Client: How does a binder cover exposed hydrophobic side chains when charged and polar groups sit all around them? That is the problem at this site on the HTH La-type RNA-binding domain-containing protein from Aphanomyces astaci.

The target sequence, possibly one domain of the protein, is: MCVLCVCSEFYFSDANLQRDLFLRNRMDAQGFVYLNVVLNFNRVKAITQFQKMAVDLPSLIRALEQAPRLTVQCKRLASGAIDPEFARLAKIRPATDWAAWVPSNPLPSNHPFELHANMAQLRRSCSASGFAQTA

The starting design, a 64-residue minibinder, is: MKELLKLSKEEFKEFLKKNRKYLKYFLKKYKKYLSIDSYEYLKENSDEEREFIADQMVEDLKKQ

Consultant: On this mostly helical site, target Leu21, Phe22 and Phe41 offer nonpolar surface. The binder meets them with Tyr33 and Leu34 in a loop, Tyr41 and Leu42 in helix 3, and Phe52 in helix 4. Among the polar contacts, binder Ser35 and Ser38 hydrogen-bond to target Asp20, while binder Asp37 and Glu48 form salt bridges with target Arg43 and Arg26, respectively.

All structures and effects on binding here are computed, not measured. Each step makes replacements in the template, the best design so far, and is compared with it.

Client: What does p.Tyr33Asn do?

Consultant: It scores above the starting design and becomes the template. Like the tyrosine, Asn33 rests against target Leu21 and keeps a hydrogen bond between their backbones. The binder shifts, and its Leu34 gains another hydrogen bond to target Arg19. The smaller side chain may let the loop settle more favorably.

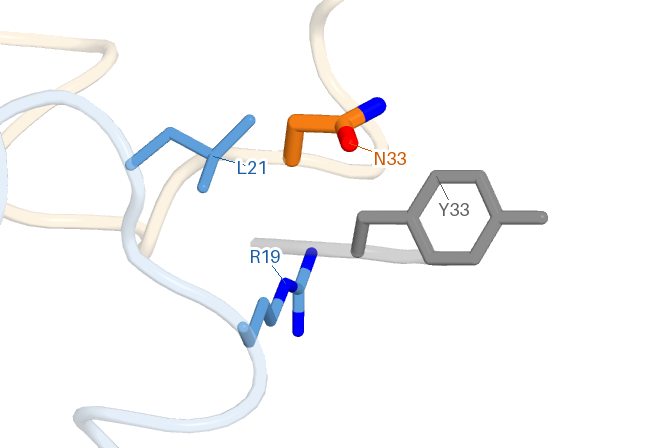
The p.Tyr33Asn replacement near target Arg19 and Leu21, with the old side chain gray, the new one orange and target residues blue. Dashes in these pictures mark polar contacts in a single prediction; a bond that most other predictions lack is treated as absent in the text.

Client: And p.Leu34Arg + p.Ser38Asn?

Consultant: That scores far below the template, with no reliable binding arrangement predicted. In the template, both binder residues touch target Phe22, and Ser38 also bonds to target Asp20. A charge beside the ring could be costly, as could a bulkier group at 38, but this pair cannot separate the two.

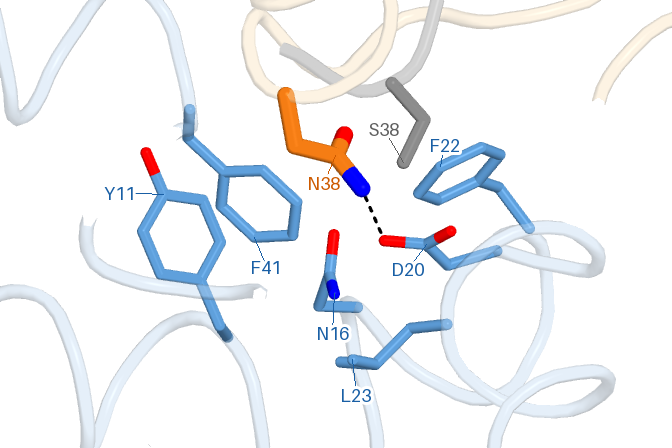
The p.Ser38Asn replacement with target Asp20, Phe22 and nearby residues.

Client: How does p.Lys9Phe + p.Asn33Arg fare?

Consultant: It falls far below the template. Binder Arg33 retains the backbone bond and packing with target Leu21, though the binder moves. Phe9 grazes target Arg124, where the lysine had no stable contact. These contacts do not explain the loss.

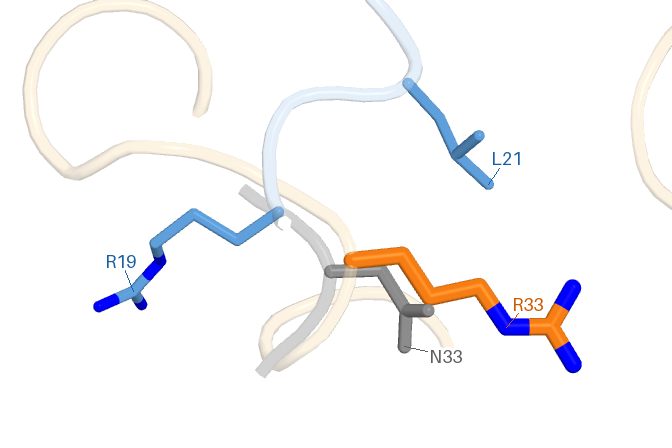
The p.Asn33Arg replacement beside target Arg19 and Leu21.

Client: What about p.Tyr41Ala + p.Glu51Lys?

Consultant: The pair scores far below the template, and its placement on the target is uncertain. Binder Tyr41 normally lies against target Phe22, Asn40 and Phe41, a span that alanine's methyl group cannot cover. Binder Glu51 has no steady partner, so the lost ring is the likelier cause, although the charge reversal may contribute.

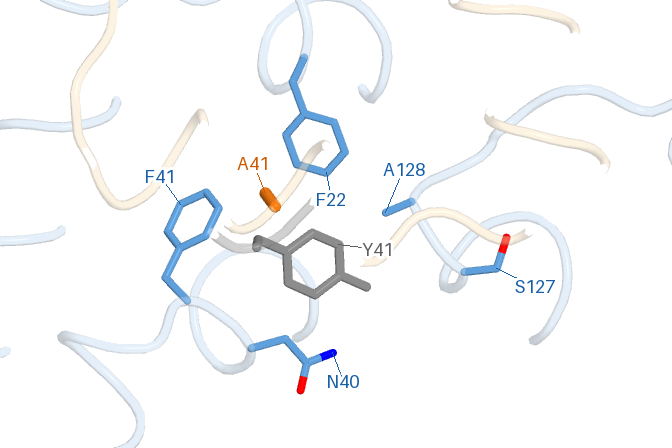
The p.Tyr41Ala replacement, overlaid on the template's pose, near target Phe22, Asn40 and Phe41.

Client: What happens with p.Phe52Val alone?

Consultant: This single replacement scores far below the template and leaves no dependable pose. Binder Phe52 covers target Leu21 and Phe22. Valine is hydrophobic too, but short and branched, which suggests that the position needs the ring's reach or flat face as well.

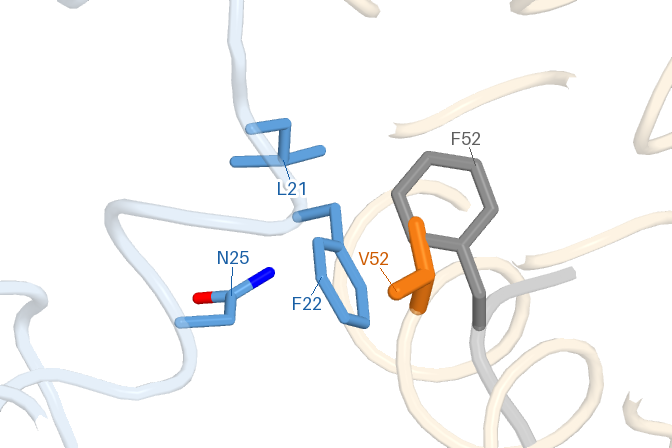
The p.Phe52Val replacement near target Leu21, Phe22 and Asn25.

Client: And p.Leu42His + p.Gln56Ile?

Consultant: Again the score is far below the template's, without a trustworthy complex. Binder Leu42 sits against target Phe22, whereas Gln56 only brushes target Leu21 and Asn25. Histidine brings polar nitrogens into a nonpolar contact, a plausible penalty, though the isoleucine cannot be cleared.

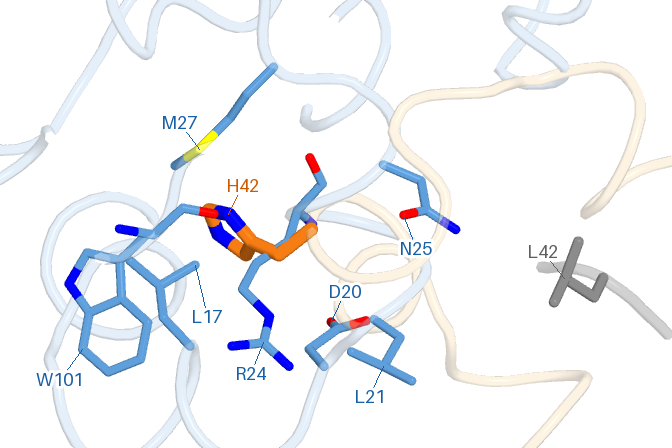
The p.Leu42His replacement, superimposed on the template's pose, with target residues including Asp20, Leu21 and Asn25.

Client: Where does p.Lys9Leu + p.Leu42Trp land?

Consultant: It scores far below the template, and no clear docking emerges. Binder Lys9 makes no lasting target contact, so suspicion falls mainly on position 42. Tryptophan is largely nonpolar but may be too big for the space leucine fills beside target Phe22.

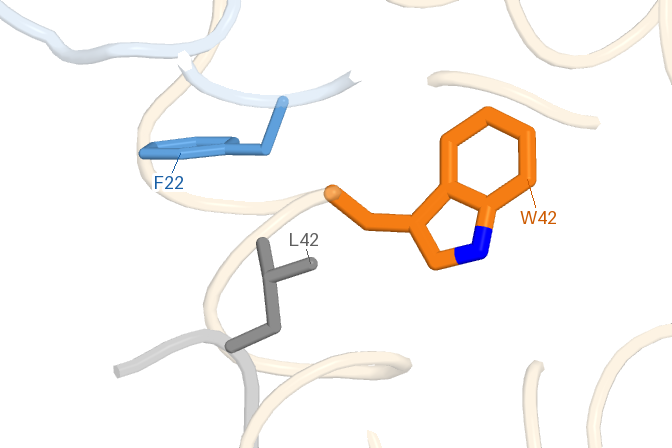
The p.Leu42Trp replacement, laid onto the template's pose, beside target Phe22.

Client: What does p.Ser38Thr give?

Consultant: It scores below the template. Binder Thr38 preserves serine's hydrogen bond to target Asp20 and its contact with target Phe22, and now also presses against Asp20. More contact need not help: the extra methyl may crowd the carboxylate or hinder its hydration.

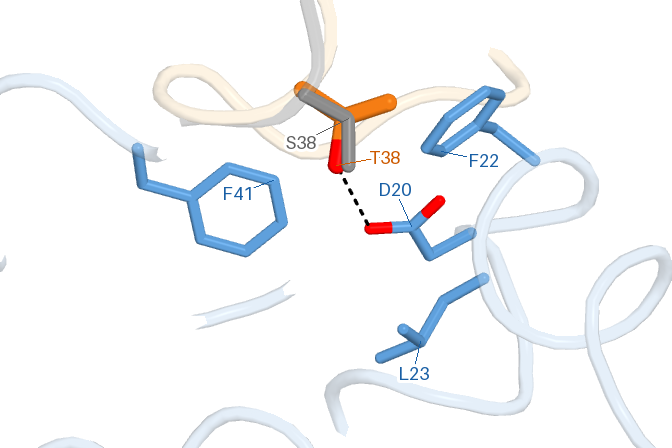
The p.Ser38Thr replacement among target Asp20, Phe22, Leu23 and Phe41.

Client: How about p.Tyr41Asn + p.Glu44Asp?

Consultant: Together they score far below the template, with no convincing pose. Asparagine lacks the broad face that binder Tyr41 presents to target Phe22 and Phe41. Aspartate keeps the charge of binder Glu44 but may be too short for its hydrogen bond to target Asn42. Either or both could matter.

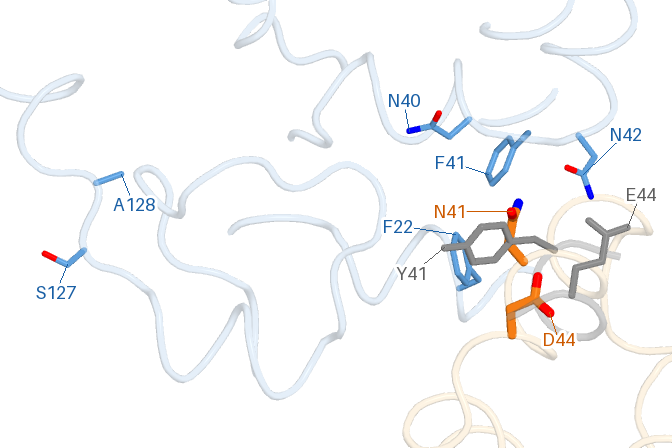
The p.Tyr41Asn + p.Glu44Asp replacements near target Phe22, Asn40, Phe41 and Asn42.

Client: And p.Phe12Leu + p.Leu61Lys?

Consultant: This scores above the template and takes its place. Neither binder position, in helix 1 or helix 4, holds a steady target contact before or after, so the interface offers no explanation. An effect on the binder's own packing or surface is possible, but neither replacement can be credited alone.

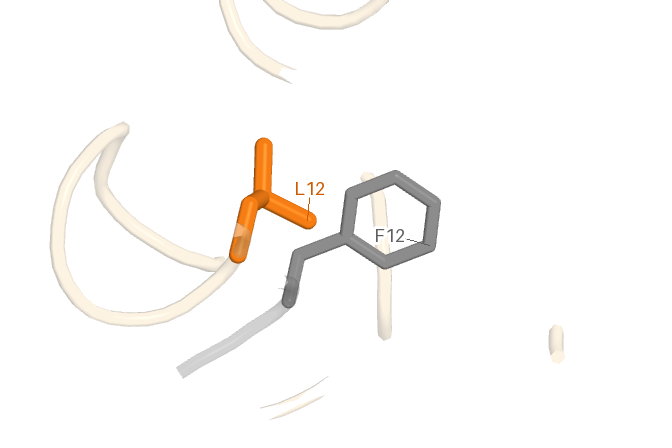
The p.Phe12Leu replacement, with no target residue close enough to draw.

Client: What comes of p.Leu34His + p.Glu48Val?

Consultant: The score drops far below the template's, and the pose becomes unreliable. Binder Leu34 bonds to the backbone of target Arg19 while its side chain meets target Phe22. Histidine could keep that bond in principle, but may suit the ring poorly. Binder Glu48 no longer has a steady salt bridge in this template, though valine could still disturb its helix.

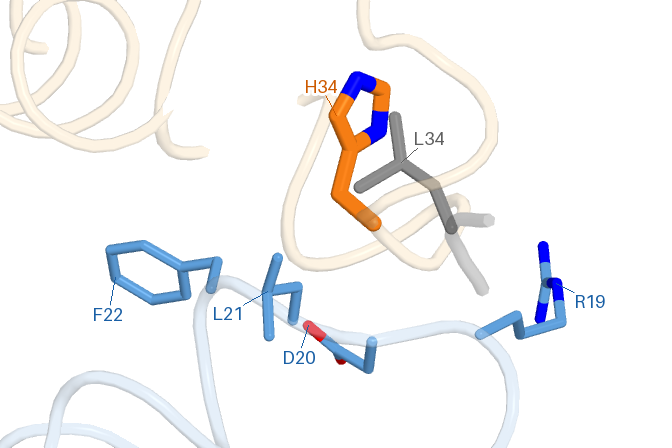
The p.Leu34His replacement with target Arg19, Asp20, Leu21 and Phe22.

Client: What about p.Leu42Ser + p.Phe52Tyr?

Consultant: That variant scores far below the template and has no well-defined placement. Both original binder residues contact target Phe22, and Phe52 also reaches target Leu21. Serine removes nonpolar bulk while tyrosine adds a hydroxyl, so the patch is probably less well matched. The pair does not show whether tyrosine alone is tolerated.

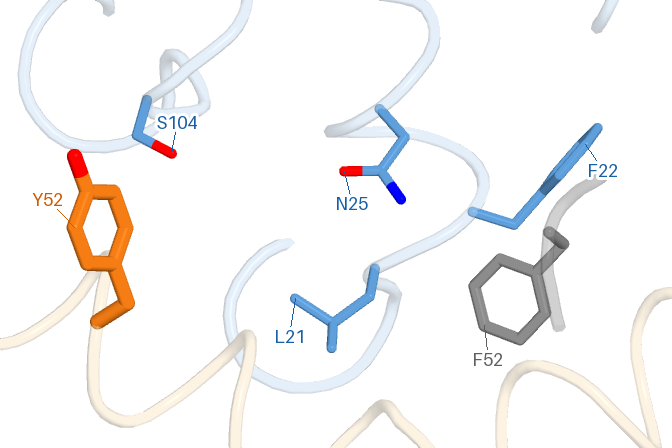
The p.Phe52Tyr replacement, overlaid on the template's pose, near target Leu21, Phe22 and Asn25.

Client: And p.Leu42Val + p.Glu48Pro?

Consultant: It too scores far below the template, with the binding mode unresolved. Valine may not reach target Phe22 as binder Leu42 does. At 48 there is no steady contact to lose, but proline lacks a backbone NH and may distort helix 4, which carries binder Phe52.

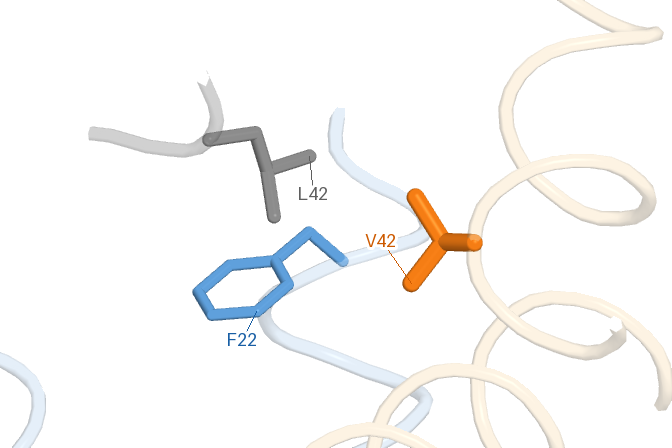
The p.Leu42Val replacement, placed in the template's pose, beside target Phe22.

Client: How does p.Leu34Arg + p.Ser35Leu compare?

Consultant: It comes in far below the template, and no credible pose is predicted. Leucine at 35 cannot supply the hydroxyl with which binder Ser35 can bond to target Asp20. Arginine at 34 again swaps a nonpolar partner of target Phe22 for a charged one. Both are plausible liabilities.

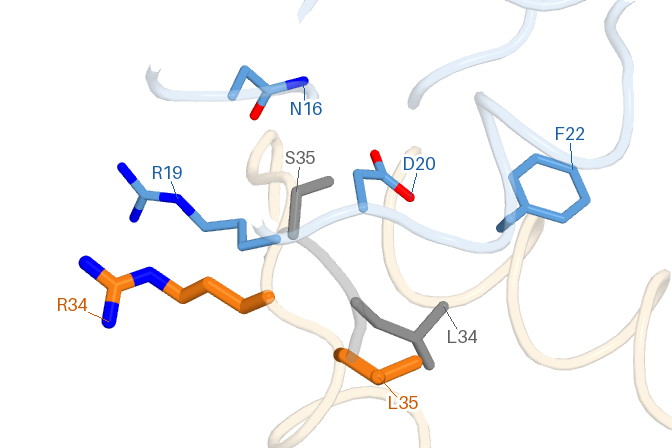
The p.Leu34Arg + p.Ser35Leu replacements, laid onto the template's pose, near target Asn16, Arg19, Asp20 and Phe22.

Client: What does p.Tyr41Phe do?

Consultant: It scores about level with the template, which stays as it is. The binder's new phenylalanine touches target Phe22, Asn40 and Phe41 just as the tyrosine does. The hydroxyl therefore seems dispensable, with the ring doing the work.

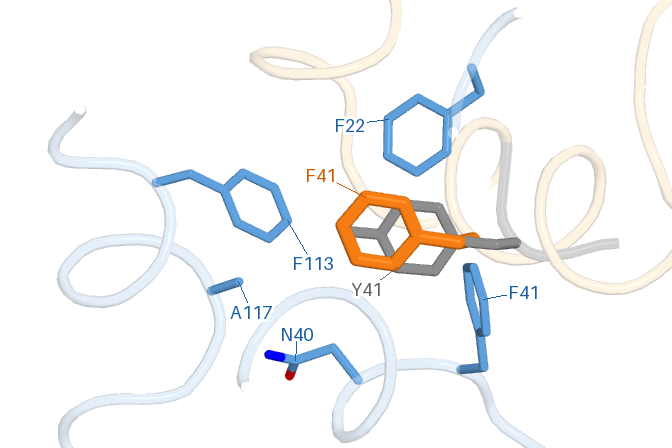
The p.Tyr41Phe replacement near target Phe22, Asn40 and Phe41.

Client: And p.Tyr22Glu + p.Glu48Asp?

Consultant: This pair scores above the template, and both replacements are carried forward. Binder Asp48 forms a salt bridge with target Arg26, which Glu48 was no longer holding. The shorter side chain may position its carboxylate better. Binder position 22, in helix 2, has no stable contact either way, but its added negative charge could share the credit.

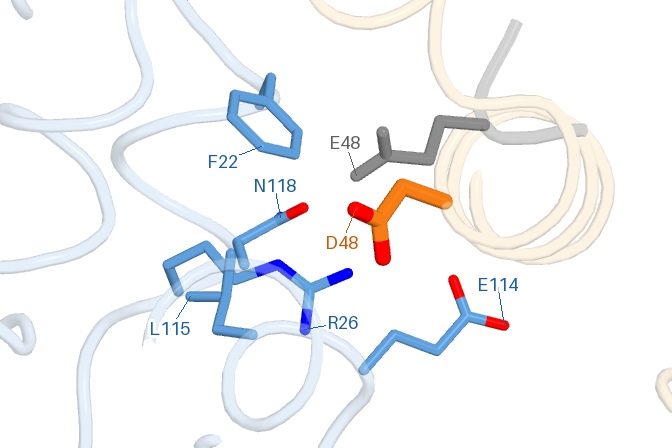
The p.Glu48Asp replacement with target Arg26, Phe22 and surrounding residues.

Client: What about p.Glu44Ser + p.Phe52Met?

Consultant: It scores far below the template. Binder Ser44 only skims target Asn42, losing the glutamate's hydrogen bond. Binder Met52 keeps contact with target Phe22 but lets go of Leu21. Binder Gln56 now leans on Leu21 and Glu59 bonds to target Ser104, yet these gains apparently cannot offset the two losses.

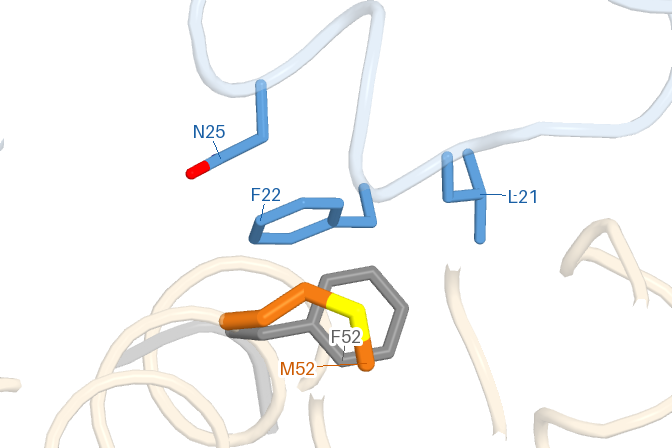
The p.Phe52Met replacement near target Leu21, Phe22 and Asn25.

Client: Which design is best overall?

Consultant: It is the one carrying p.Phe12Leu + p.Tyr22Glu + p.Tyr33Asn + p.Glu48Asp + p.Leu61Lys. It scores far above the starting design, and its interface is predicted with confidence.

Its sequence is: MKELLKLSKEELKEFLKKNRKELKYFLKKYKKNLSIDSYEYLKENSDDEREFIADQMVEDKKKQ

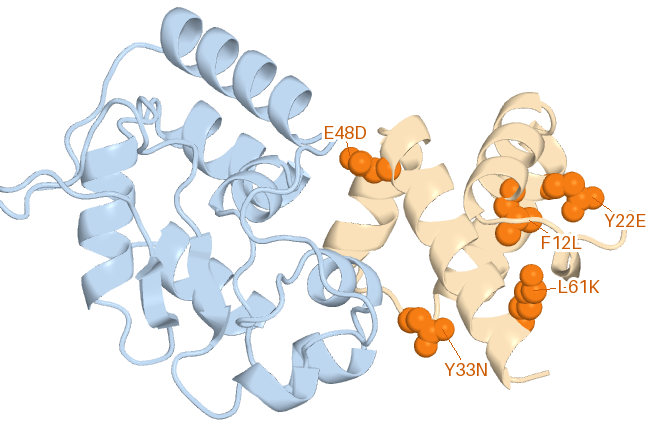
The whole final complex, with the target pale blue, the binder pale orange and side chains that differ from the start as orange spheres.

Client: So what does this target want from a binder?

Consultant: The predictions favor a fitted nonpolar cover over target Phe22 and its neighbors: leucines at binder positions 34 and 42, tyrosine or phenylalanine at 41, and phenylalanine at 52. The evidence is most direct at 41 and 52, since the leucines are only ever replaced alongside other residues.

Around that cover, they favor asparagine over tyrosine at binder position 33, in a loop whose backbone bonds to target Arg19 and Leu21, and small serines at 35 and 38 for target Asp20. Acidic binder residues line the rim: Glu44 for target Asn42, Asp48 for target Arg26, and Asp37 for target Tyr11 and Arg43, although Asp37 itself goes untested.

The predictions argue against shrinking the rings at 41 and 52, putting polar or differently sized residues in place of the two leucines, and adding even a methyl beside target Asp20 at position 38.